A minibinder for the small subunit of exodeoxyribonuclease 7

The surface covered by the binder ran along two helices of the exodeoxyribonuclease 7 small subunit from Nocardia farcinica and included both nonpolar and charged side chains. The binder, a helical protein of 88 residues, faced it with its first and third helices. All structures and outcomes described here were predicted by computation, and none was checked by experiment.

Target sequence: MADSDKDELAEIAGFGYERARDELVNVVKMLEQGGMDLDESLALWERGEALANRCEEHLAGARKRVEDALAGSESDES

Starting binder sequence: SYEALEAAAEGMLRFADALIDVYVFDLAKRTDDPEFIAAFERELKEAAAQLEKDLEELLSGGKATKETLLEARRKFFRKARKVVEKFQ

A model of the two together, with the target as the first chain:
């Protein structure tokens, strides 16, 4: 069980932004609606956390690449 | 334990921040009105600030349980959905 969950989280580390984003939105809808028992809700939440972290990695990486490019451009000008 | 509940609350806040970034990025794909985008982000961040306040009150007041933290999180999801609907 725990090893299987870690394998699922490892698969998320390979998701592109749009896949991670689409699955995150679905997880949020399910968590908002409720109707799951506690164990199901906790497993879904753990997946949601991994998806959210993956989305942030993509968005933070994009911001950093832009900032690095601007910083490199400014260094070249000086 | 208190430390476990505090860690869960911090995870909820990180999740809320990530969700806001995703929602704001999605809106920015659909419009190029910077004041509209800024207002959307501001309302979502206000919802996250309320979640933070609710979680802090639960933790400091000795009322934090898994159930009360989960309810605070659901309250945030409801507010965020209403903000999304307002700006759709």
């Amino acid at each position: 069980m725990a090893d299987s969950d870690k394998d699922e989280l490892a698969e998320i580390a390979g998701f592109g932004y749009e896949r991670a984003r689409d699955e995150l939105v679905n997880v949020v809808k399910m968590l908002e609606q409720g109707g799951m028992d506690l164990d199901e809700s906790l497993a879904l939440w753990e997946r949601g956390e991994a998806l959210a972290n993956r989305c942030e990695e993509h968005l933070a990486g994009a911001r950093k690449r832009v900032e690095d490019a601007l910083a490199g451009s400014e260094s070249d000008e000086s | 334990s208190y430390e476990a509940l505090e860690a869960a609350a911090e995870g909820m806040l990180r999740f809320a921040d990530a969700l806001i970034d995703v929602y704001v990025f999605d809106l920015a794909k659909r419009t190029d009105d910077p004041e509209f985008i800024a207002a959307f982000e501001r309302e979502l961040k206000e919802a996250a600030a309320q979640l933070e306040k609710d979680l802090e009150e639960l933790l400091s007041g000795g009322k934090a349980t898994k159930e009360t933290l989960l309810e605070a999180r659901r309250k945030f999801f409801r507010k965020a959905r209403k903000v999304v609907e307002k700006f759709q």

In the starting design, binder helix 1 placed F15 among target residues L24, V28, W45, G48, E49 and A52, and reached target Y17 and L59 with F25. From helix 3, R73 lay against target W45, and F77 against target V28, L31 and E32. Each variant was made from, and compared with, the best design at that point, called the parent.

The replacement R73F, in helix 3, improved the modelled interface. Phenylalanine rested against target W45 as arginine had, and binder L70 gained contact with target L42. An uncharged aromatic ring probably suited the tryptophan and its nonpolar surroundings better than a flexible, charged chain. This variant became the parent.

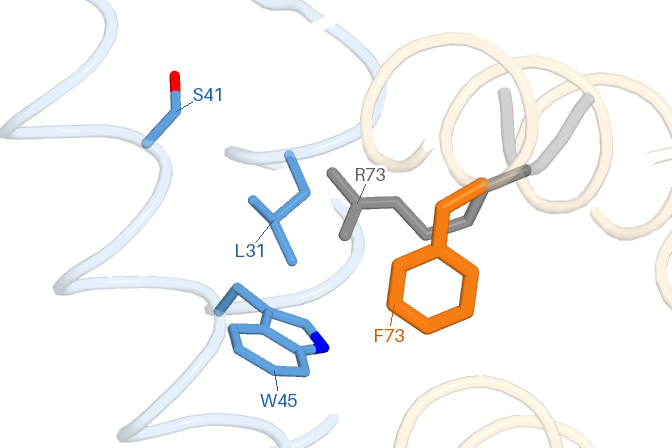
R73F is shown with target L31, S41 and W45, the old side chain in gray, the new one in orange and the target residues in blue. These views use one predicted model apiece and draw its polar contacts as dashes; only those that persist from model to model count as bonds in the text.

With L19M, in helix 1, the modelled interface deteriorated. Leucine had touched both L24 and V28 of the target, whereas methionine retained only V28. Since both side chains are hydrophobic, the branched shape of leucine seemed to matter, and it was kept.

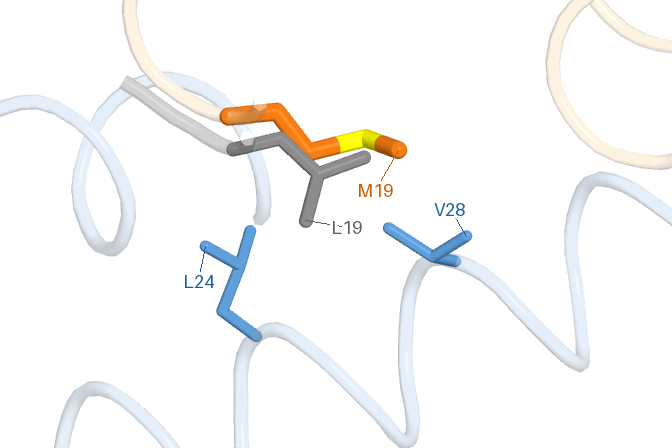
L19M is shown with target L24 and V28.

R14S/D21F/L70W caused a large deterioration. In helix 1, S14 gave up a marginal contact with target E49, and F21 met target L59 and R63 where aspartate had sat near the like-charged E56. In helix 3, W70 reached target L31, S41 and W45 instead of L42, while binder M12 and K66 lost target W45 and L42, respectively. The bulky indole may have crowded this region, although its effect was not separated from the others.

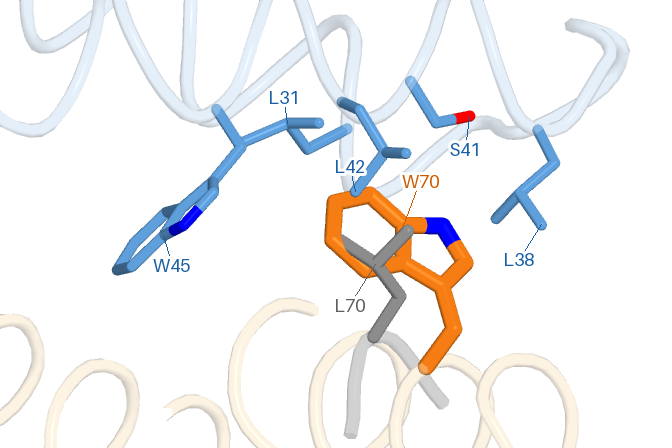
L70W is shown with target L31, L38, S41, L42 and W45.

The modelled interface was essentially unchanged by A8I/V22I/K66Q. The new isoleucines in helix 1 kept their predecessors' partners, target W45 for position 8 and C55 for position 22. Q66, in helix 3, retained target L42 and added L38. The extra nonpolar bulk brought no evident gain in this combination, and the parent was retained.

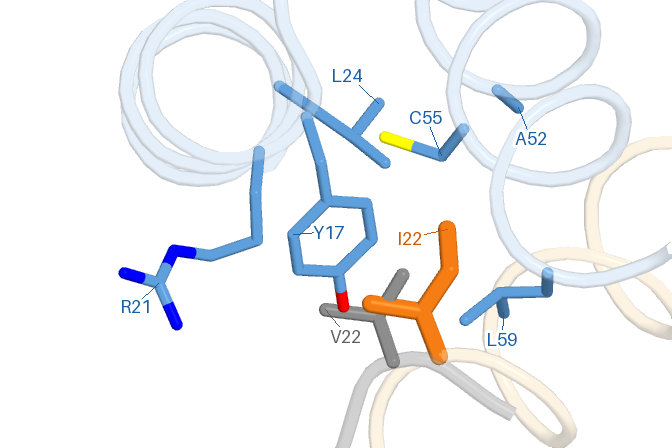
V22I is shown with target Y17, R21, L24, A52, C55 and L59.

In variant A8L/L70S/R81K, the modelled interface deteriorated. L8 added target L42 to its contact with W45, and K81, in helix 3, preserved the salt bridge to target E32 but no longer packed against it. S70 only grazed target L38 and L42, and binder M12 and F15 both lost target W45. Removal of the nonpolar side chain at position 70 was one plausible cause among these.

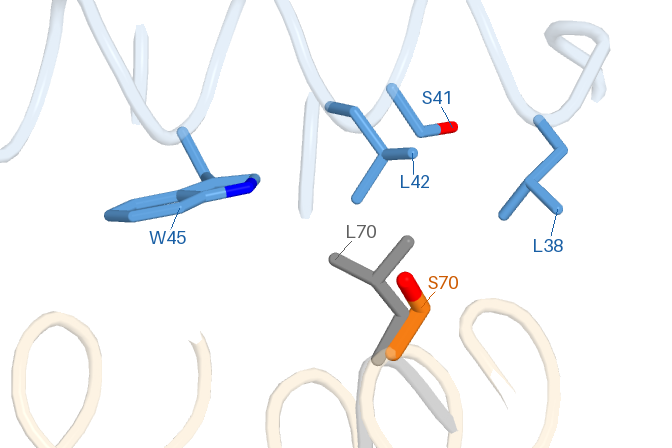
L70S is shown with target L38, S41, L42 and W45.

L70V on its own made the modelled interface deteriorate. Where leucine had rested on target L42, the shorter valine scarcely reached S41 or L42. Hydrophobic character alone therefore appeared insufficient, and the position probably needed the length of leucine.

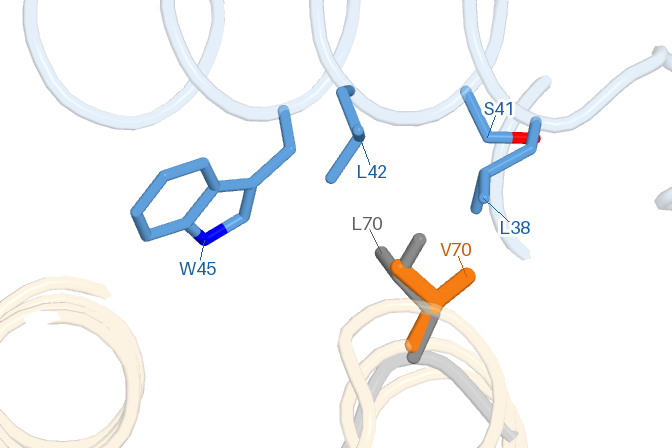
L70V is shown with target L38, S41, L42 and W45.

A4E, near the start of helix 1, made no appreciable difference. Neither alanine nor glutamate held a stable contact with the target, and the replacement was not carried forward.

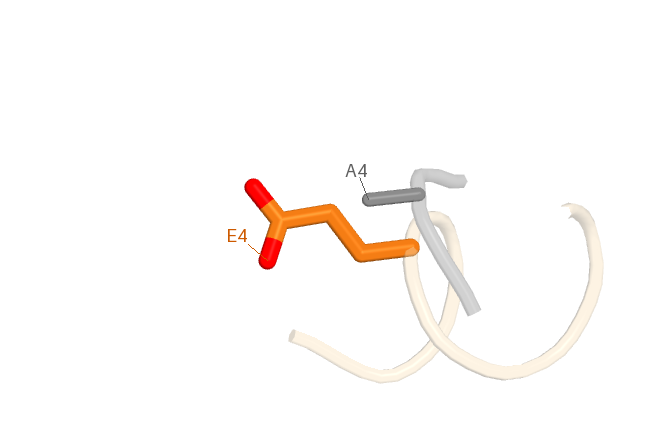
A4E is shown with no target residue near enough to be drawn.

A slight deterioration followed F77H, in helix 3. Histidine maintained the contacts with target V28 and E32 but lost L31. The smaller, more polar ring was presumably a poorer cover for the valine and leucine.

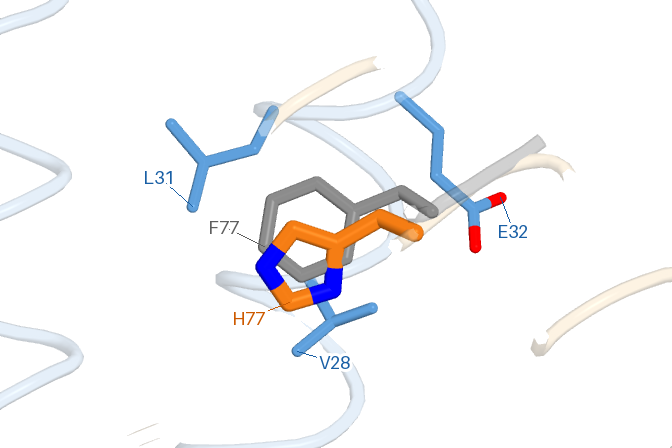
F77H is shown with target V28, L31 and E32.

F15V, in the middle of helix 1, made the modelled interface deteriorate sharply. Phenylalanine had spanned both target helices, but valine kept only G48 and E49, abandoning L24, V28, W45 and A52. Binder K66 and L70 also lost target L42, and binder F77 lost target L31. The ring apparently filled the space beside the target's glycine and helped to seat the binder as a whole.

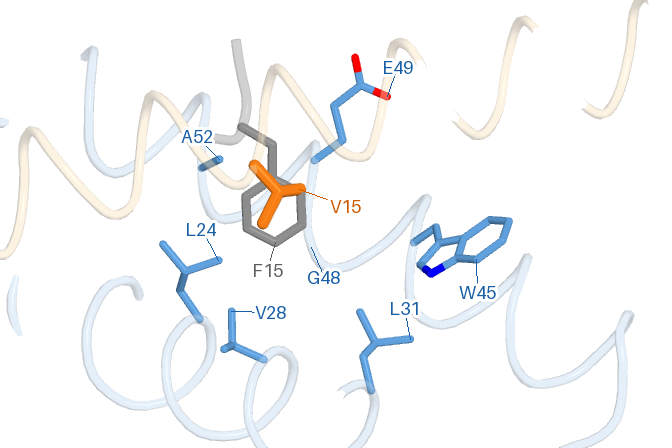
F15V is shown with target L24, V28, L31, W45, G48, E49 and A52.

With A18G/P34K/F77L, the modelled interface improved. In helix 1, G18 only brushed target A52 and E56, where alanine had rested on A52. Position 34, in helix 2, had no lasting target contact before or after, and L77 preserved the contacts with target V28, L31 and E32. Binder F15 gained target L31, and binder L70 gained target S41. Smaller side chains may have let the helices settle differently, but no single replacement could be credited. All three passed into the new parent.

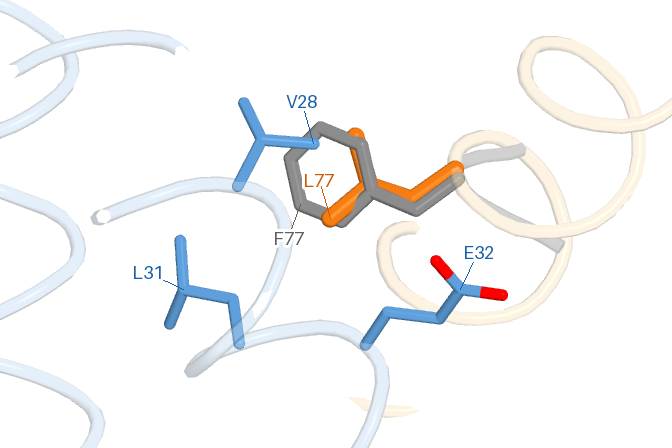
F77L is shown with target V28, L31 and E32.

A8F/F15W/L77F produced a large deterioration. F8 lay against target L42 and W45, where alanine had hardly reached W45. W15 added target V27 and A52 to the existing partners, and F77 touched the same residues as leucine. These broader contacts did not explain the result, although two enlarged side chains beside target W45 may have overfilled the site.

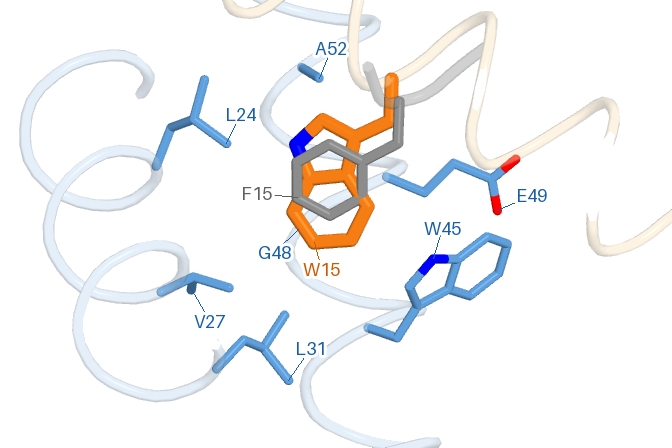
F15W is shown with target L24, V27, L31, W45, G48, E49 and A52.

The replacement G11R, in helix 1, improved the modelled interface. Glycine had made only glancing contact with target W45 and E49, whereas arginine lay against the tryptophan and formed a salt bridge with the glutamate. A long chain ending in a positive charge seemed well matched to this pairing of aromatic and acidic residues. The variant became the parent.

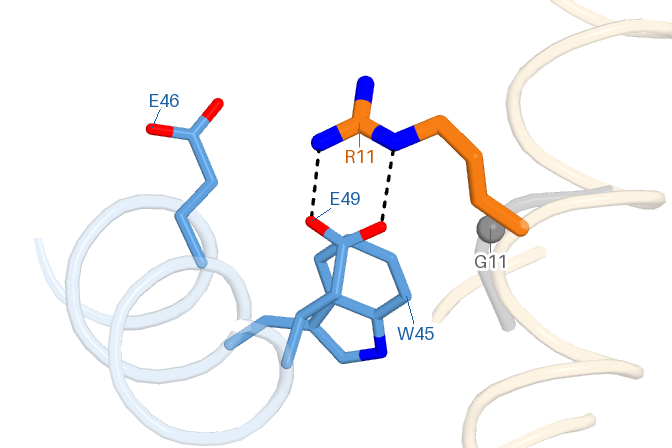
G11R is shown with target W45, E46 and E49.

After R78H, in helix 3, the modelled interface remained much the same. Histidine kept the contact with target E32 and added a hydrogen bond to it, but binder R81 lost its salt bridge to that glutamate. Gains and losses may have cancelled, and R78 was kept.

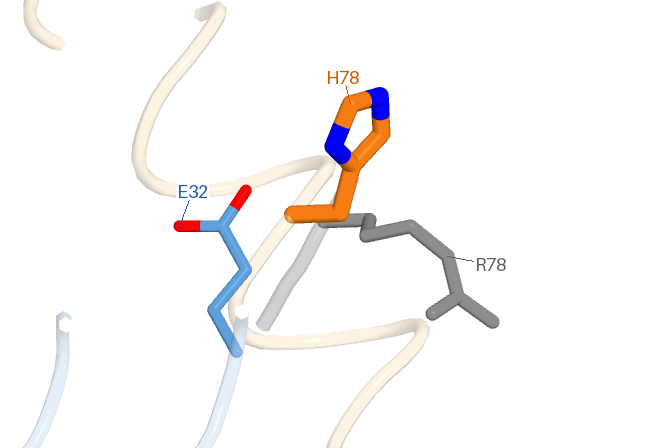
R78H is shown with target E32.

M12S, in helix 1, had no clear effect and was not adopted. Serine still touched target W45. Binder R11 lost that tryptophan, while binder L69 gained it and R14 formed a salt bridge with target E49. The long methionine side chain thus appeared dispensable.

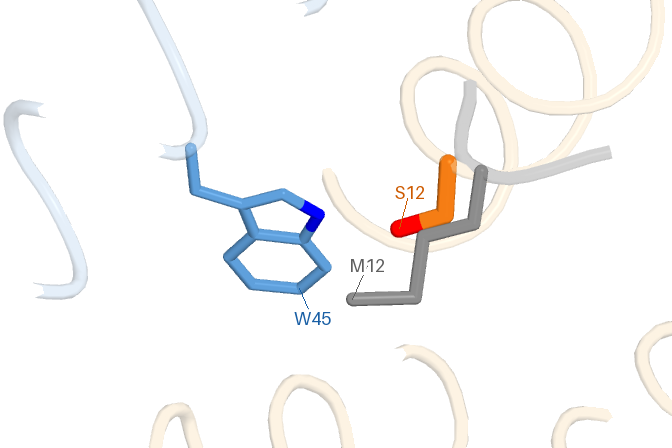
M12S is shown with target W45.

Variant D17K, a charge reversal in helix 1, was about level with the parent. Lysine, like aspartate, made only marginal contact with target E56, probably too little for the opposite charge to help. The parent stood.

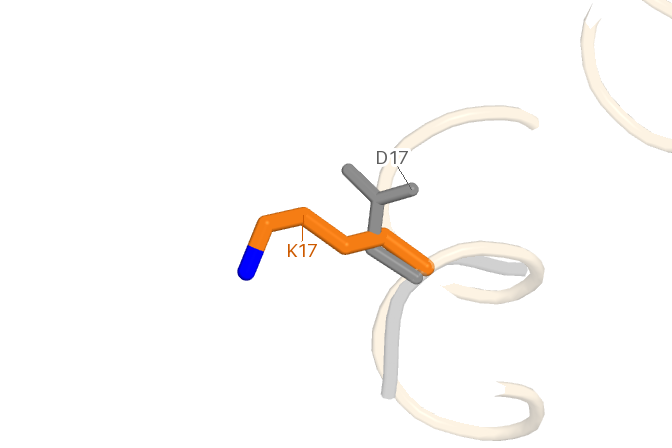
D17K is shown with no target residue near enough to be drawn.

With R11G/G18A/K66L, the modelled interface deteriorated. The return to glycine at position 11 removed the salt bridge to target E49 and most of the contact with W45. A18 rested on target A52 and E56, and L66 kept the lysine's partners, target L38 and L42. Because G11R had helped on its own, its reversal probably accounted for at least part of the loss.

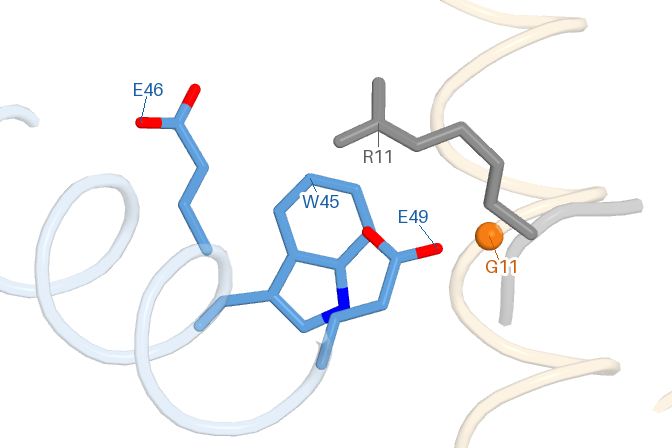
R11G is shown with target W45, E46 and E49.

R78K left the modelled interface about where it was and was not retained. Lysine lay against target E32 as arginine had. Together with the histidine variant, this suggested that position 78 tolerated several polar side chains.

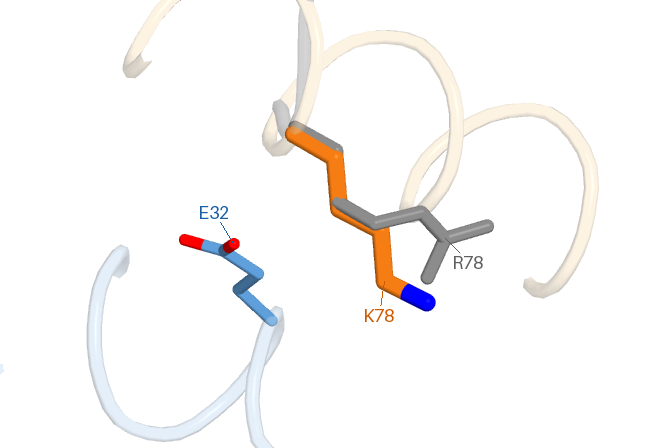
R78K is shown with target E32.

F25H/K66P/F73M led to a deterioration. H25 still met target Y17 and L59, but P66 lost target L42, keeping only L38, and M73 made no stable target contact. Target W45 was thereby deprived of the phenylalanine ring, and it also lost binder R11. This agreed with the earlier benefit of F73, although the proline or the more polar ring at position 25 could also have contributed.

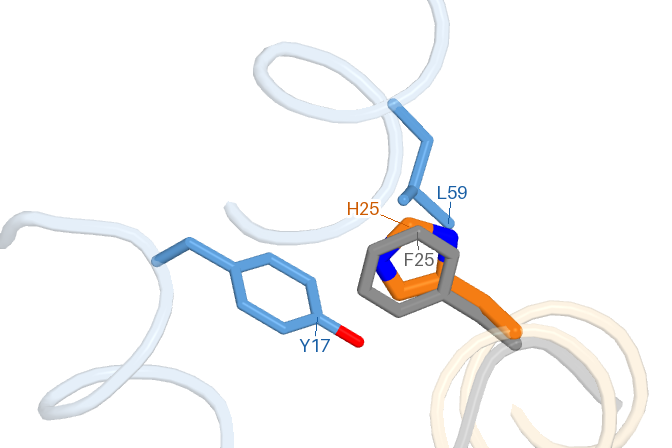
F25H is shown with target Y17 and L59.

D17Y brought no appreciable change. Despite its size, tyrosine only skimmed target E56, as aspartate and lysine had, which suggested that position 17 lay at the margin of the interface.

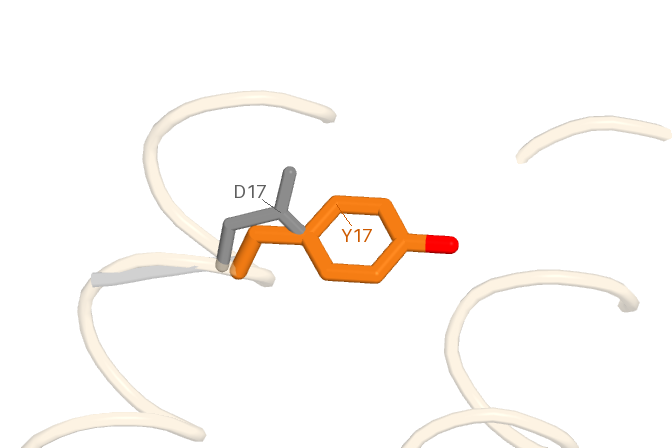
D17Y is shown with no target residue near enough to be drawn.

The best design overall carried G11R/A18G/P34K/R73F/F77L. Its modelled interface was greatly improved over that of the starting design and was predicted with confidence.

Final binder sequence: SYEALEAAAERMLRFADGLIDVYVFDLAKRTDDKEFIAAFERELKEAAAQLEKDLEELLSGGKATKETLLEAFRKFLRKARKVVEKFQ

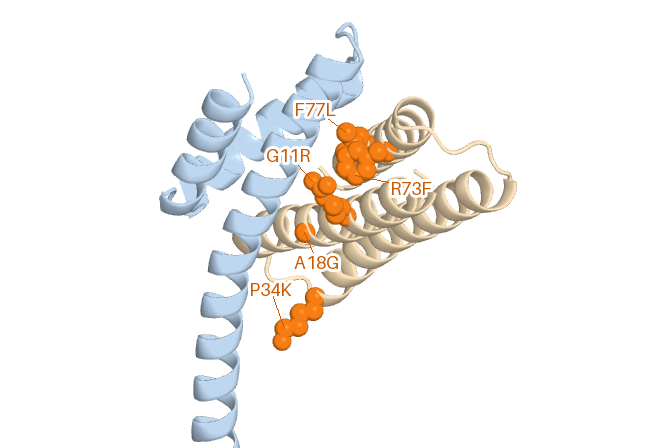
The whole final complex is shown with the target in pale blue, the binder in pale orange and the side chains that differ from the start as orange spheres.

Taken together, the predictions favored a closely fitted nonpolar core on binder helices 1 and 3. Its centre was phenylalanine at position 15, bridging the target helices, supported by leucine at 19 against target L24 and V28, leucine at 70 near target S41, L42 and W45, and phenylalanine at 73 against target W45. At position 77, a nonpolar side chain covered target V28 and L31, though leucine there and glycine at 18 were favored only as part of a combination. Around this core, the predictions favored arginine at 11, which reached both target W45 and E49. Binder D26, K29 and R81 formed further salt bridges with target R21, E18 and E32, respectively, but their individual worth was not established.

The changes to avoid, according to the predictions, were shortening the side chains at 15 or 70, substituting methionine at 19 and, more mildly, placing histidine at 77. Tryptophan at 15 or 70 appeared only in combinations that fared much worse, despite touching more of the target. The replacements tried at binder positions 4, 12, 17 and 78 offered little to gain or lose.